# Mutating a minibinder against an anti-sigma factor antagonist

The target is the anti-sigma factor antagonist from Omnitrophica bacterium.

Target sequence: MSLDIKIIKKRDYVYSAELAGAIDGESYQQLEEELKEIIDEKTKAVILDMGRVDYISSIGIRVVVWAKKQLQKRNATFAMINLQPQIKKVFEMMKILPMVDIFSNMPEADKYIDQIIKDEIAKKNP

Starting binder: NDAMWDDEEALRYGDGVLDLLYRYVRIERSPEGDSEAGRAEMRELMRRFKALRKEMEEYVARQAQ

Folding the sequences together gives this model.
Amino acid sequence: MSLDIKIIKKRDYVYSAELAGAIDGESYQQLEEELKEIIDEKTKAVILDMGRVDYISSIGIRVVVWAKKQLQKRNATFAMINLQPQIKKVFEMMKILPMVDIFSNMPEADKYIDQIIKDEIAKKNP
Amino acid sequence: NDAMWDDEEALRYGDGVLDLLYRYVRIERSPEGDSEAGRAEMRELMRRFKALRKEMEEYVARQAQ
């Protein structure tokens, strides 16, 4: 199975990755490498758009967990949107949902991320 | 647990669990899911999922010793 990845810079230090296909043993390194290129010390948020992802394997879930941890270490946000029903069920039953922030769509994720960024600015400029 | 994602055997357990879940959801979303035969298969898949997940969790717990 193949995976198509499209990186979009939404604004300074905020990225989304539009994914299509399968995240598995043949594609997980591709995803990991693309994410490494947008996650650095300045990155504030990465949004994974799963709307066209129809399959994820254990090693694919490893990349998702890794990405969450990389952003968490940098006090940045990792969010996922548009999970297909079978993928959401998998995440629920594998107890992945508590580890990640999942939203129905991009506007809801944007609202959450905007609030976090506003709160961080307020802390620095009381 | 983060340790399971670095353990090759834990990943194999995970793929087995995922196979059962994908099969369960495929039936659930199909017309077969409204039949007694489909519901019986879904119950069996859920039983196997719970058993295999427990095995995986026990394996992972032993590795954390």

All structures and binding changes here are computed by a model, not measured.

## D2→H and F49→N

Do the binder mutations D2→H and F49→N improve recognition of the target?

Result: No, predicted recognition worsens, and the starting design stays. Binder D2 forms a salt bridge with target K69, whereas H2 rests against target M99. Binder F49 covers target M93, which the smaller, polar N49 scarcely reaches. Either loss could be responsible.

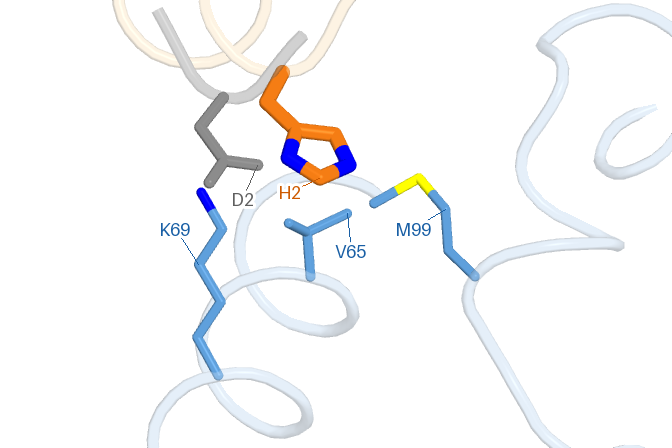
D2→H near target V65, K69 and M99, with the old side chain gray, the new one orange and target residues blue. These views use one predicted model apiece and draw its polar contacts as dashes; only those that persist from model to model count as bonds in the text.

## D15→Y and L18→I

Is the mutant with D15→Y and L18→I an improvement or a regression?

Result: A large regression in predicted binding. Y15 keeps the backbone hydrogen bond to target S58 but loses the other hydrogen bonds that aspartate makes there. I18, branched closer to its backbone than leucine, no longer reaches target I61. Both polar and hydrophobic fit may suffer.

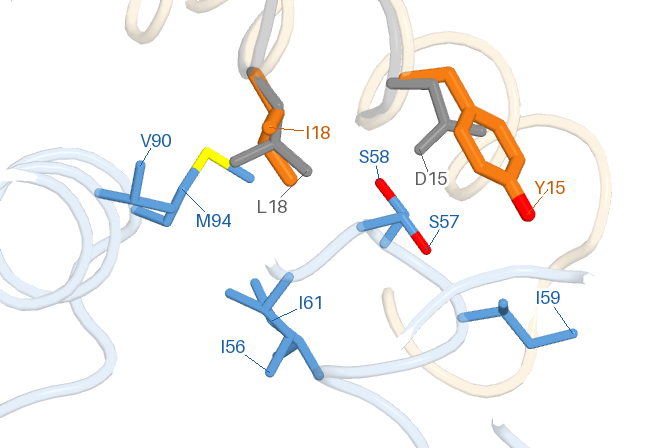
D15→Y and L18→I near target S57, S58, I61 and M94.

## E28→W and R29→L

Would you expect E28→W with R29→L to hold the target more firmly?

Result: No, the model has it held less firmly. W28 gains contact with target K89, L29 only grazes target P85 and Q86, and binder L18 loses target V90. Putting hydrophobic groups at the rim may cost more than it returns, though the contacts leave the cause uncertain.

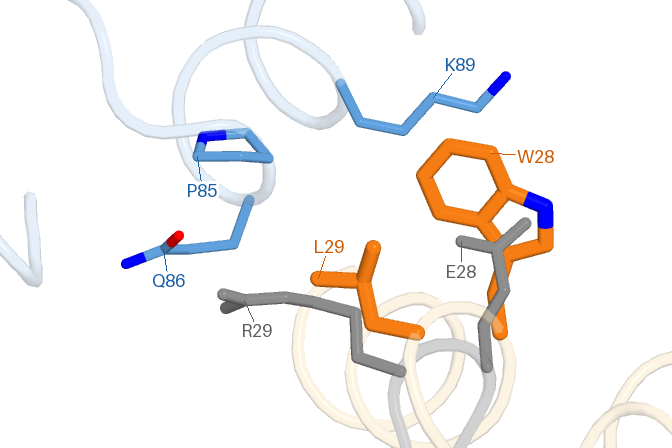
E28→W and R29→L near target P85, Q86 and K89.

## V17→L

Would V17→L tighten or loosen the grip on the target?

Result: It tightens the predicted grip and is carried forward. In the binder's second helix, both valine and leucine lie against target M94, so no new partner explains the gain. The longer leucine plausibly fits that methionine more snugly.

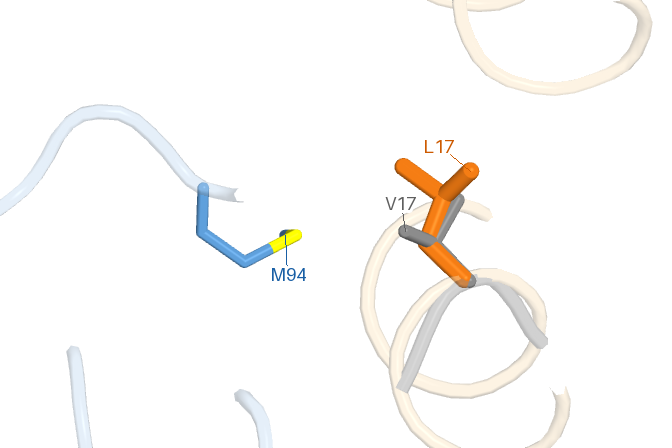
V17→L beside target M94.

## L18→M and R29→Y

Do L18→M and R29→Y leave binding unchanged from the best design so far?

Result: No, predicted binding goes down, and neither is kept. M18 trades contact with target S58 for I56, while Y29 settles against target Q86. Binder D15 also loses its hydrogen bond to the backbone of target S58, a possible cost that cannot be assigned to either mutation alone.

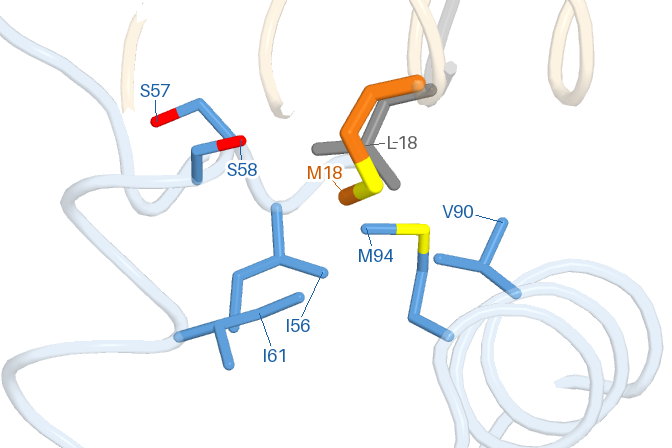
L18→M among target I56, S58, I61, V90 and M94.

## D6→E and M56→R

If D6→E and M56→R were the only differences from the best design so far, would binding remain the same?

Result: No, it is predicted to increase, and both are carried forward. Their own contacts explain little: E6, like D6, only skims target R62 and K69, and R56 just brushes target M94. Elsewhere, binder W5 gains target M94 and binder Y24 gains target K89, while binder D2 and L18 lose some packing. The benefit may be indirect.

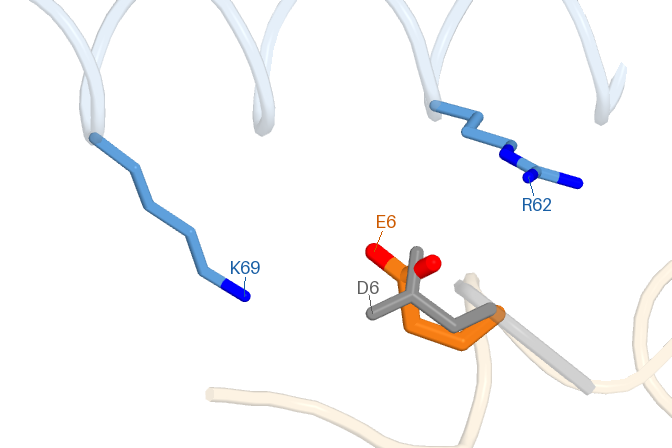
D6→E near target R62 and K69.

## L21→T and Y22→F

Do L21→T and Y22→F confer better recognition of the target?

Result: No, modelled recognition worsens, so both are dropped. T21 loses target M94 and brings a polar group beside target V90 and M93. F22 still lies against target Y55 but lacks the hydroxyl needed to hydrogen-bond to the backbone of target I56. Either change could matter.

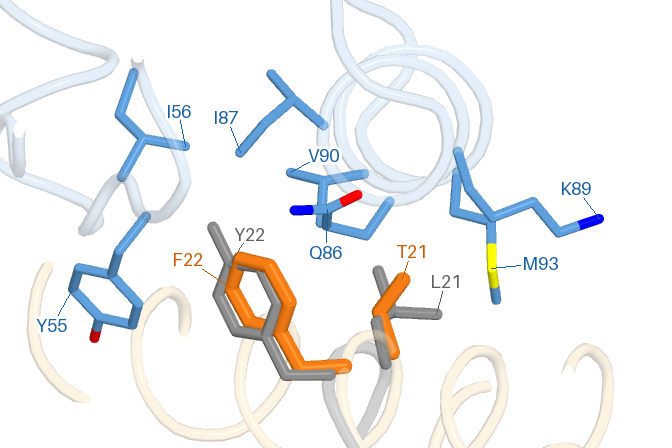
L21→T and Y22→F near target Y55, I56, V90 and M93.

## L21→A and R53→F

For binding, is L21→A with R53→F a step forward or back?

Result: A predicted step forward, and both join the best design so far. In the third helix, binder R53 puts a positive charge near target K95; F53 removes that charge and lies against target M94 and K95. A21 keeps target V90 and M93 but loses M94. Among other shifts, binder E6 gains a salt bridge to target K69. Less repulsion and new packing are plausible causes, but neither mutation is tested alone.

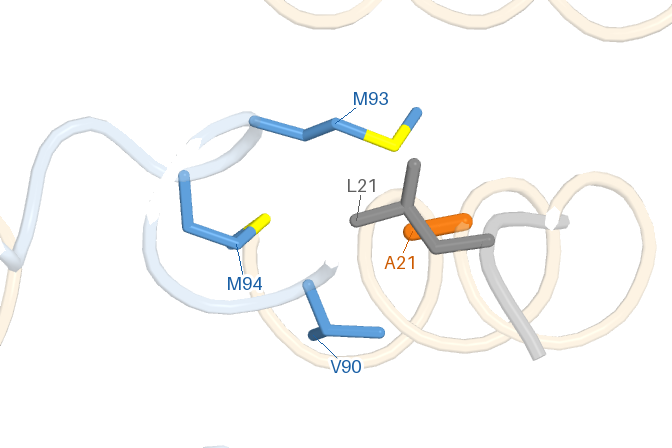
L21→A beside target V90, M93 and M94.

## L18→M and E28→M

Do you think L18→M and E28→M leave the target more firmly bound?

Result: No, about as firmly in the prediction, and neither is adopted. M18 adds contact with target V90, and M28 with target K89, but binder D15 again loses its bond to the backbone of target S58. The gains and the loss may cancel.

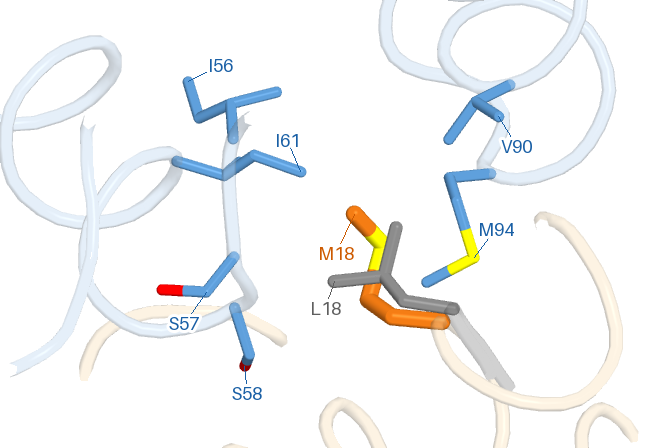
L18→M among target S57, S58, I61, V90 and M94.

## L17→I and L18→A

Would L17→I with L18→A tighten the grip or loosen it?

Result: The modelled grip loosens, so both leucines stay. I17 still meets target M94, but A18 gives up target S57, S58 and I61. Binder W5 and F49 also lose contacts. Alanine probably leaves a gap in the middle of the interface.

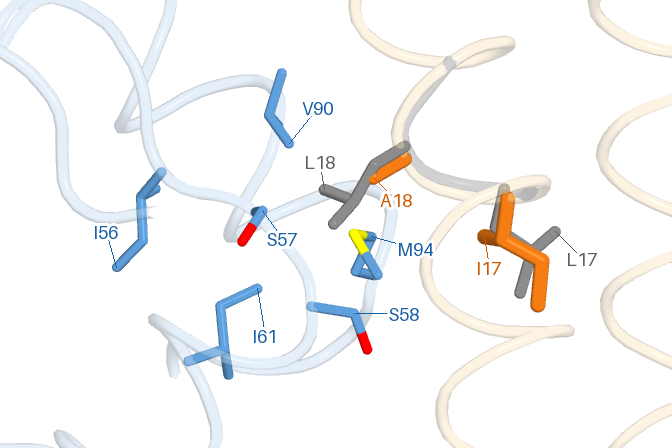
L17→I and L18→A near target S57, S58, I61 and M94.

## L18→V and Y22→Q

Is binding unchanged by L18→V and Y22→Q?

Result: No, computed binding falls, and the mutant is set aside. V18 no longer reaches target S58 or I61. Q22 retains target Y55 but loses I87, V90 and the hydrogen bond to I56. Both replacements seem to cover this largely hydrophobic surface less well.

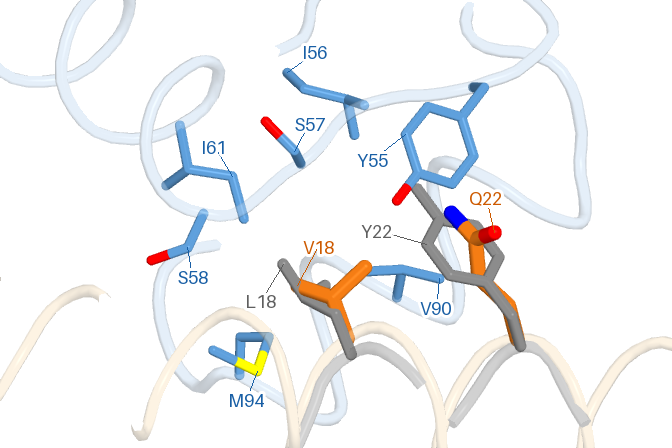
L18→V and Y22→Q near target Y55, I56, I61 and V90.

## L11→W and R29→K

With L11→W and R29→K as the only changes, would binding stay the same?

Result: No, it is predicted to decrease sharply, and neither is kept. W11 reaches target I61 but loses leucine's backbone hydrogen bond to target S58, where the contacts of binder W5 and D15 also change. K29 gives up arginine's contact with target Q86. The bulky tryptophan may disturb the fit around target S58.

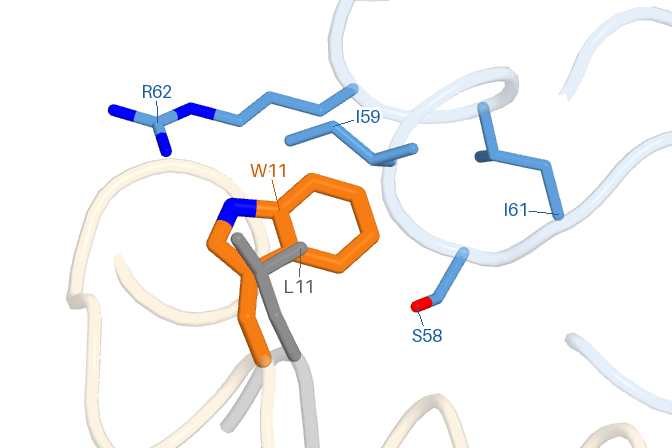
L11→W beside target S58, I59, I61 and R62.

## D2→F

Does D2→F improve recognition of the target?

Result: No, predicted recognition is essentially unaffected, and D2 stays. The ring spreads over target V65, K68, K69 and M99, at the price of the salt bridge to K69. The new packing may merely replace what the charge provides.

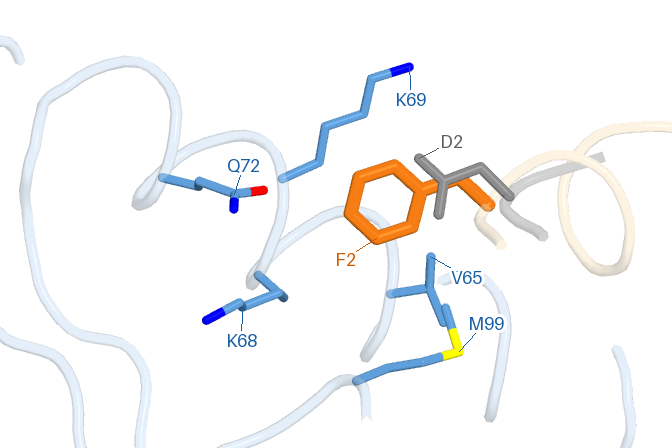
D2→F near target V65, K68, K69 and M99.

## D2→A and Y24→F

Is D2→A with Y24→F an improvement or a regression over the best design so far?

Result: Neither; predicted binding is on par, and the mutant is not adopted. A2 loses the salt bridge to target K69 and hardly meets the target, while F24 preserves tyrosine's contact with target M93. This suggests that neither the bridge nor this hydroxyl is essential, although opposing effects could cancel.

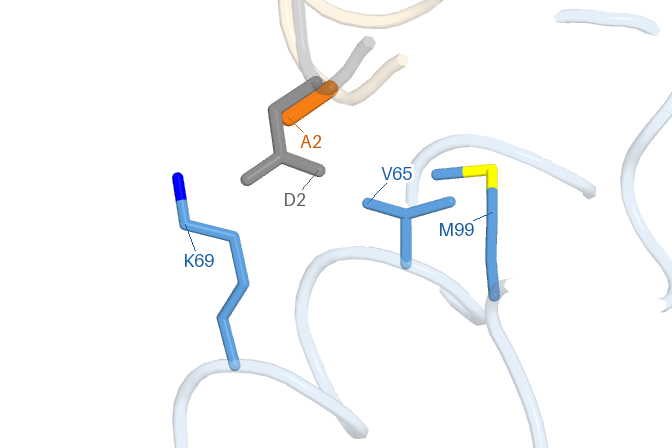
D2→A near target V65, K69 and M99.

## L18→M and F49→L

What do you expect of L18→M with F49→L: is the target bound more firmly?

Result: No, less firmly according to the model, so both are dropped. L49 loses target M94 and only grazes M93. M18 adds target V90, and binder D15 once more loses its bond to the backbone of target S58. Since L18→M with E28→M is about neutral in this same design, the missing ring is the likelier cause.

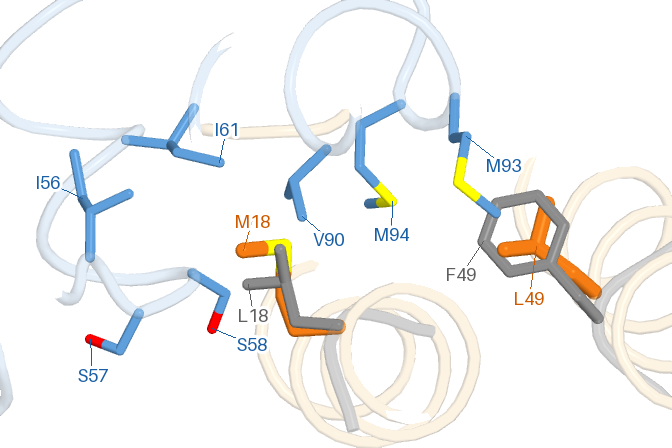
L18→M and F49→L near target S58, V90, M93 and M94.

## L17→F and Y22→F

Do L17→F and Y22→F tighten or loosen the hold on the target?

Result: They loosen the predicted hold greatly, and neither is kept. F22 again forfeits the hydrogen bond to target I56. F17 still meets target M94, but binder F53 loses both target M94 and K95, perhaps because the new ring crowds it aside.

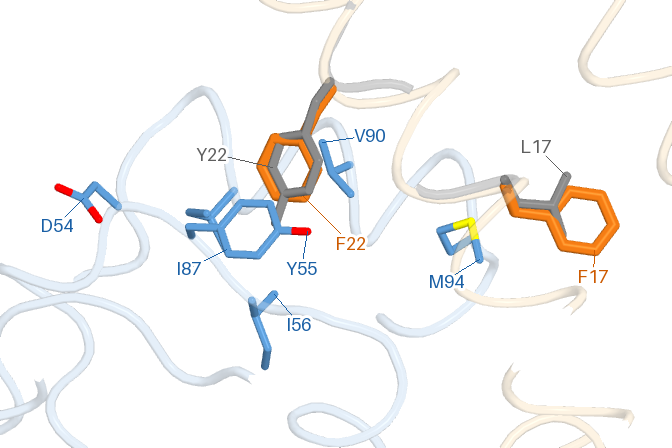
L17→F and Y22→F near target Y55, I56, I87, V90 and M94.

## D6→E, V17→L, L21→A, R53→F and M56→R together

The best design overall carries these five mutations and is predicted to bind far better than the start, with a confidently modelled interface.

Final binder: NDAMWEDEEALRYGDGLLDLAYRYVRIERSPEGDSEAGRAEMRELMRRFKALFKEREEYVARQAQ

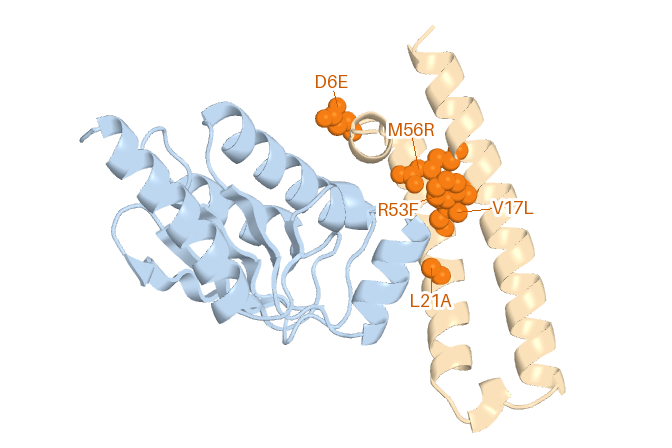
The final complex, with the target pale blue, the binder pale orange and the mutated side chains as orange spheres.

## What does this target want from a binder?

The predictions favor hydrophobic cover over target V90, M93 and M94. Binder L17 is the only gain isolated by a single mutation, and the best design surrounds this patch with M46 and aromatic rings at 24, 49 and 53. Alanine suffices at 21 alongside F53.

Along target Y55 to R62, they favor a precise fit: binder W5 for packing (never varied here), L11 and D15 for hydrogen bonds to target S58, L18 to reach target I61, and Y22 to bond with the backbone of target I56. At the edge, binder D2 and E6 pair with target K69, though position 2 tolerates both small and aromatic side chains.

The cautions come from paired mutations and so remain inferences. The predictions disfavor bulky rings at binder positions 11, 15 and 17, short or β-branched residues at 18, loss of the hydroxyl at 22 or the ring at 49, and a positive charge at 53, beside target K95.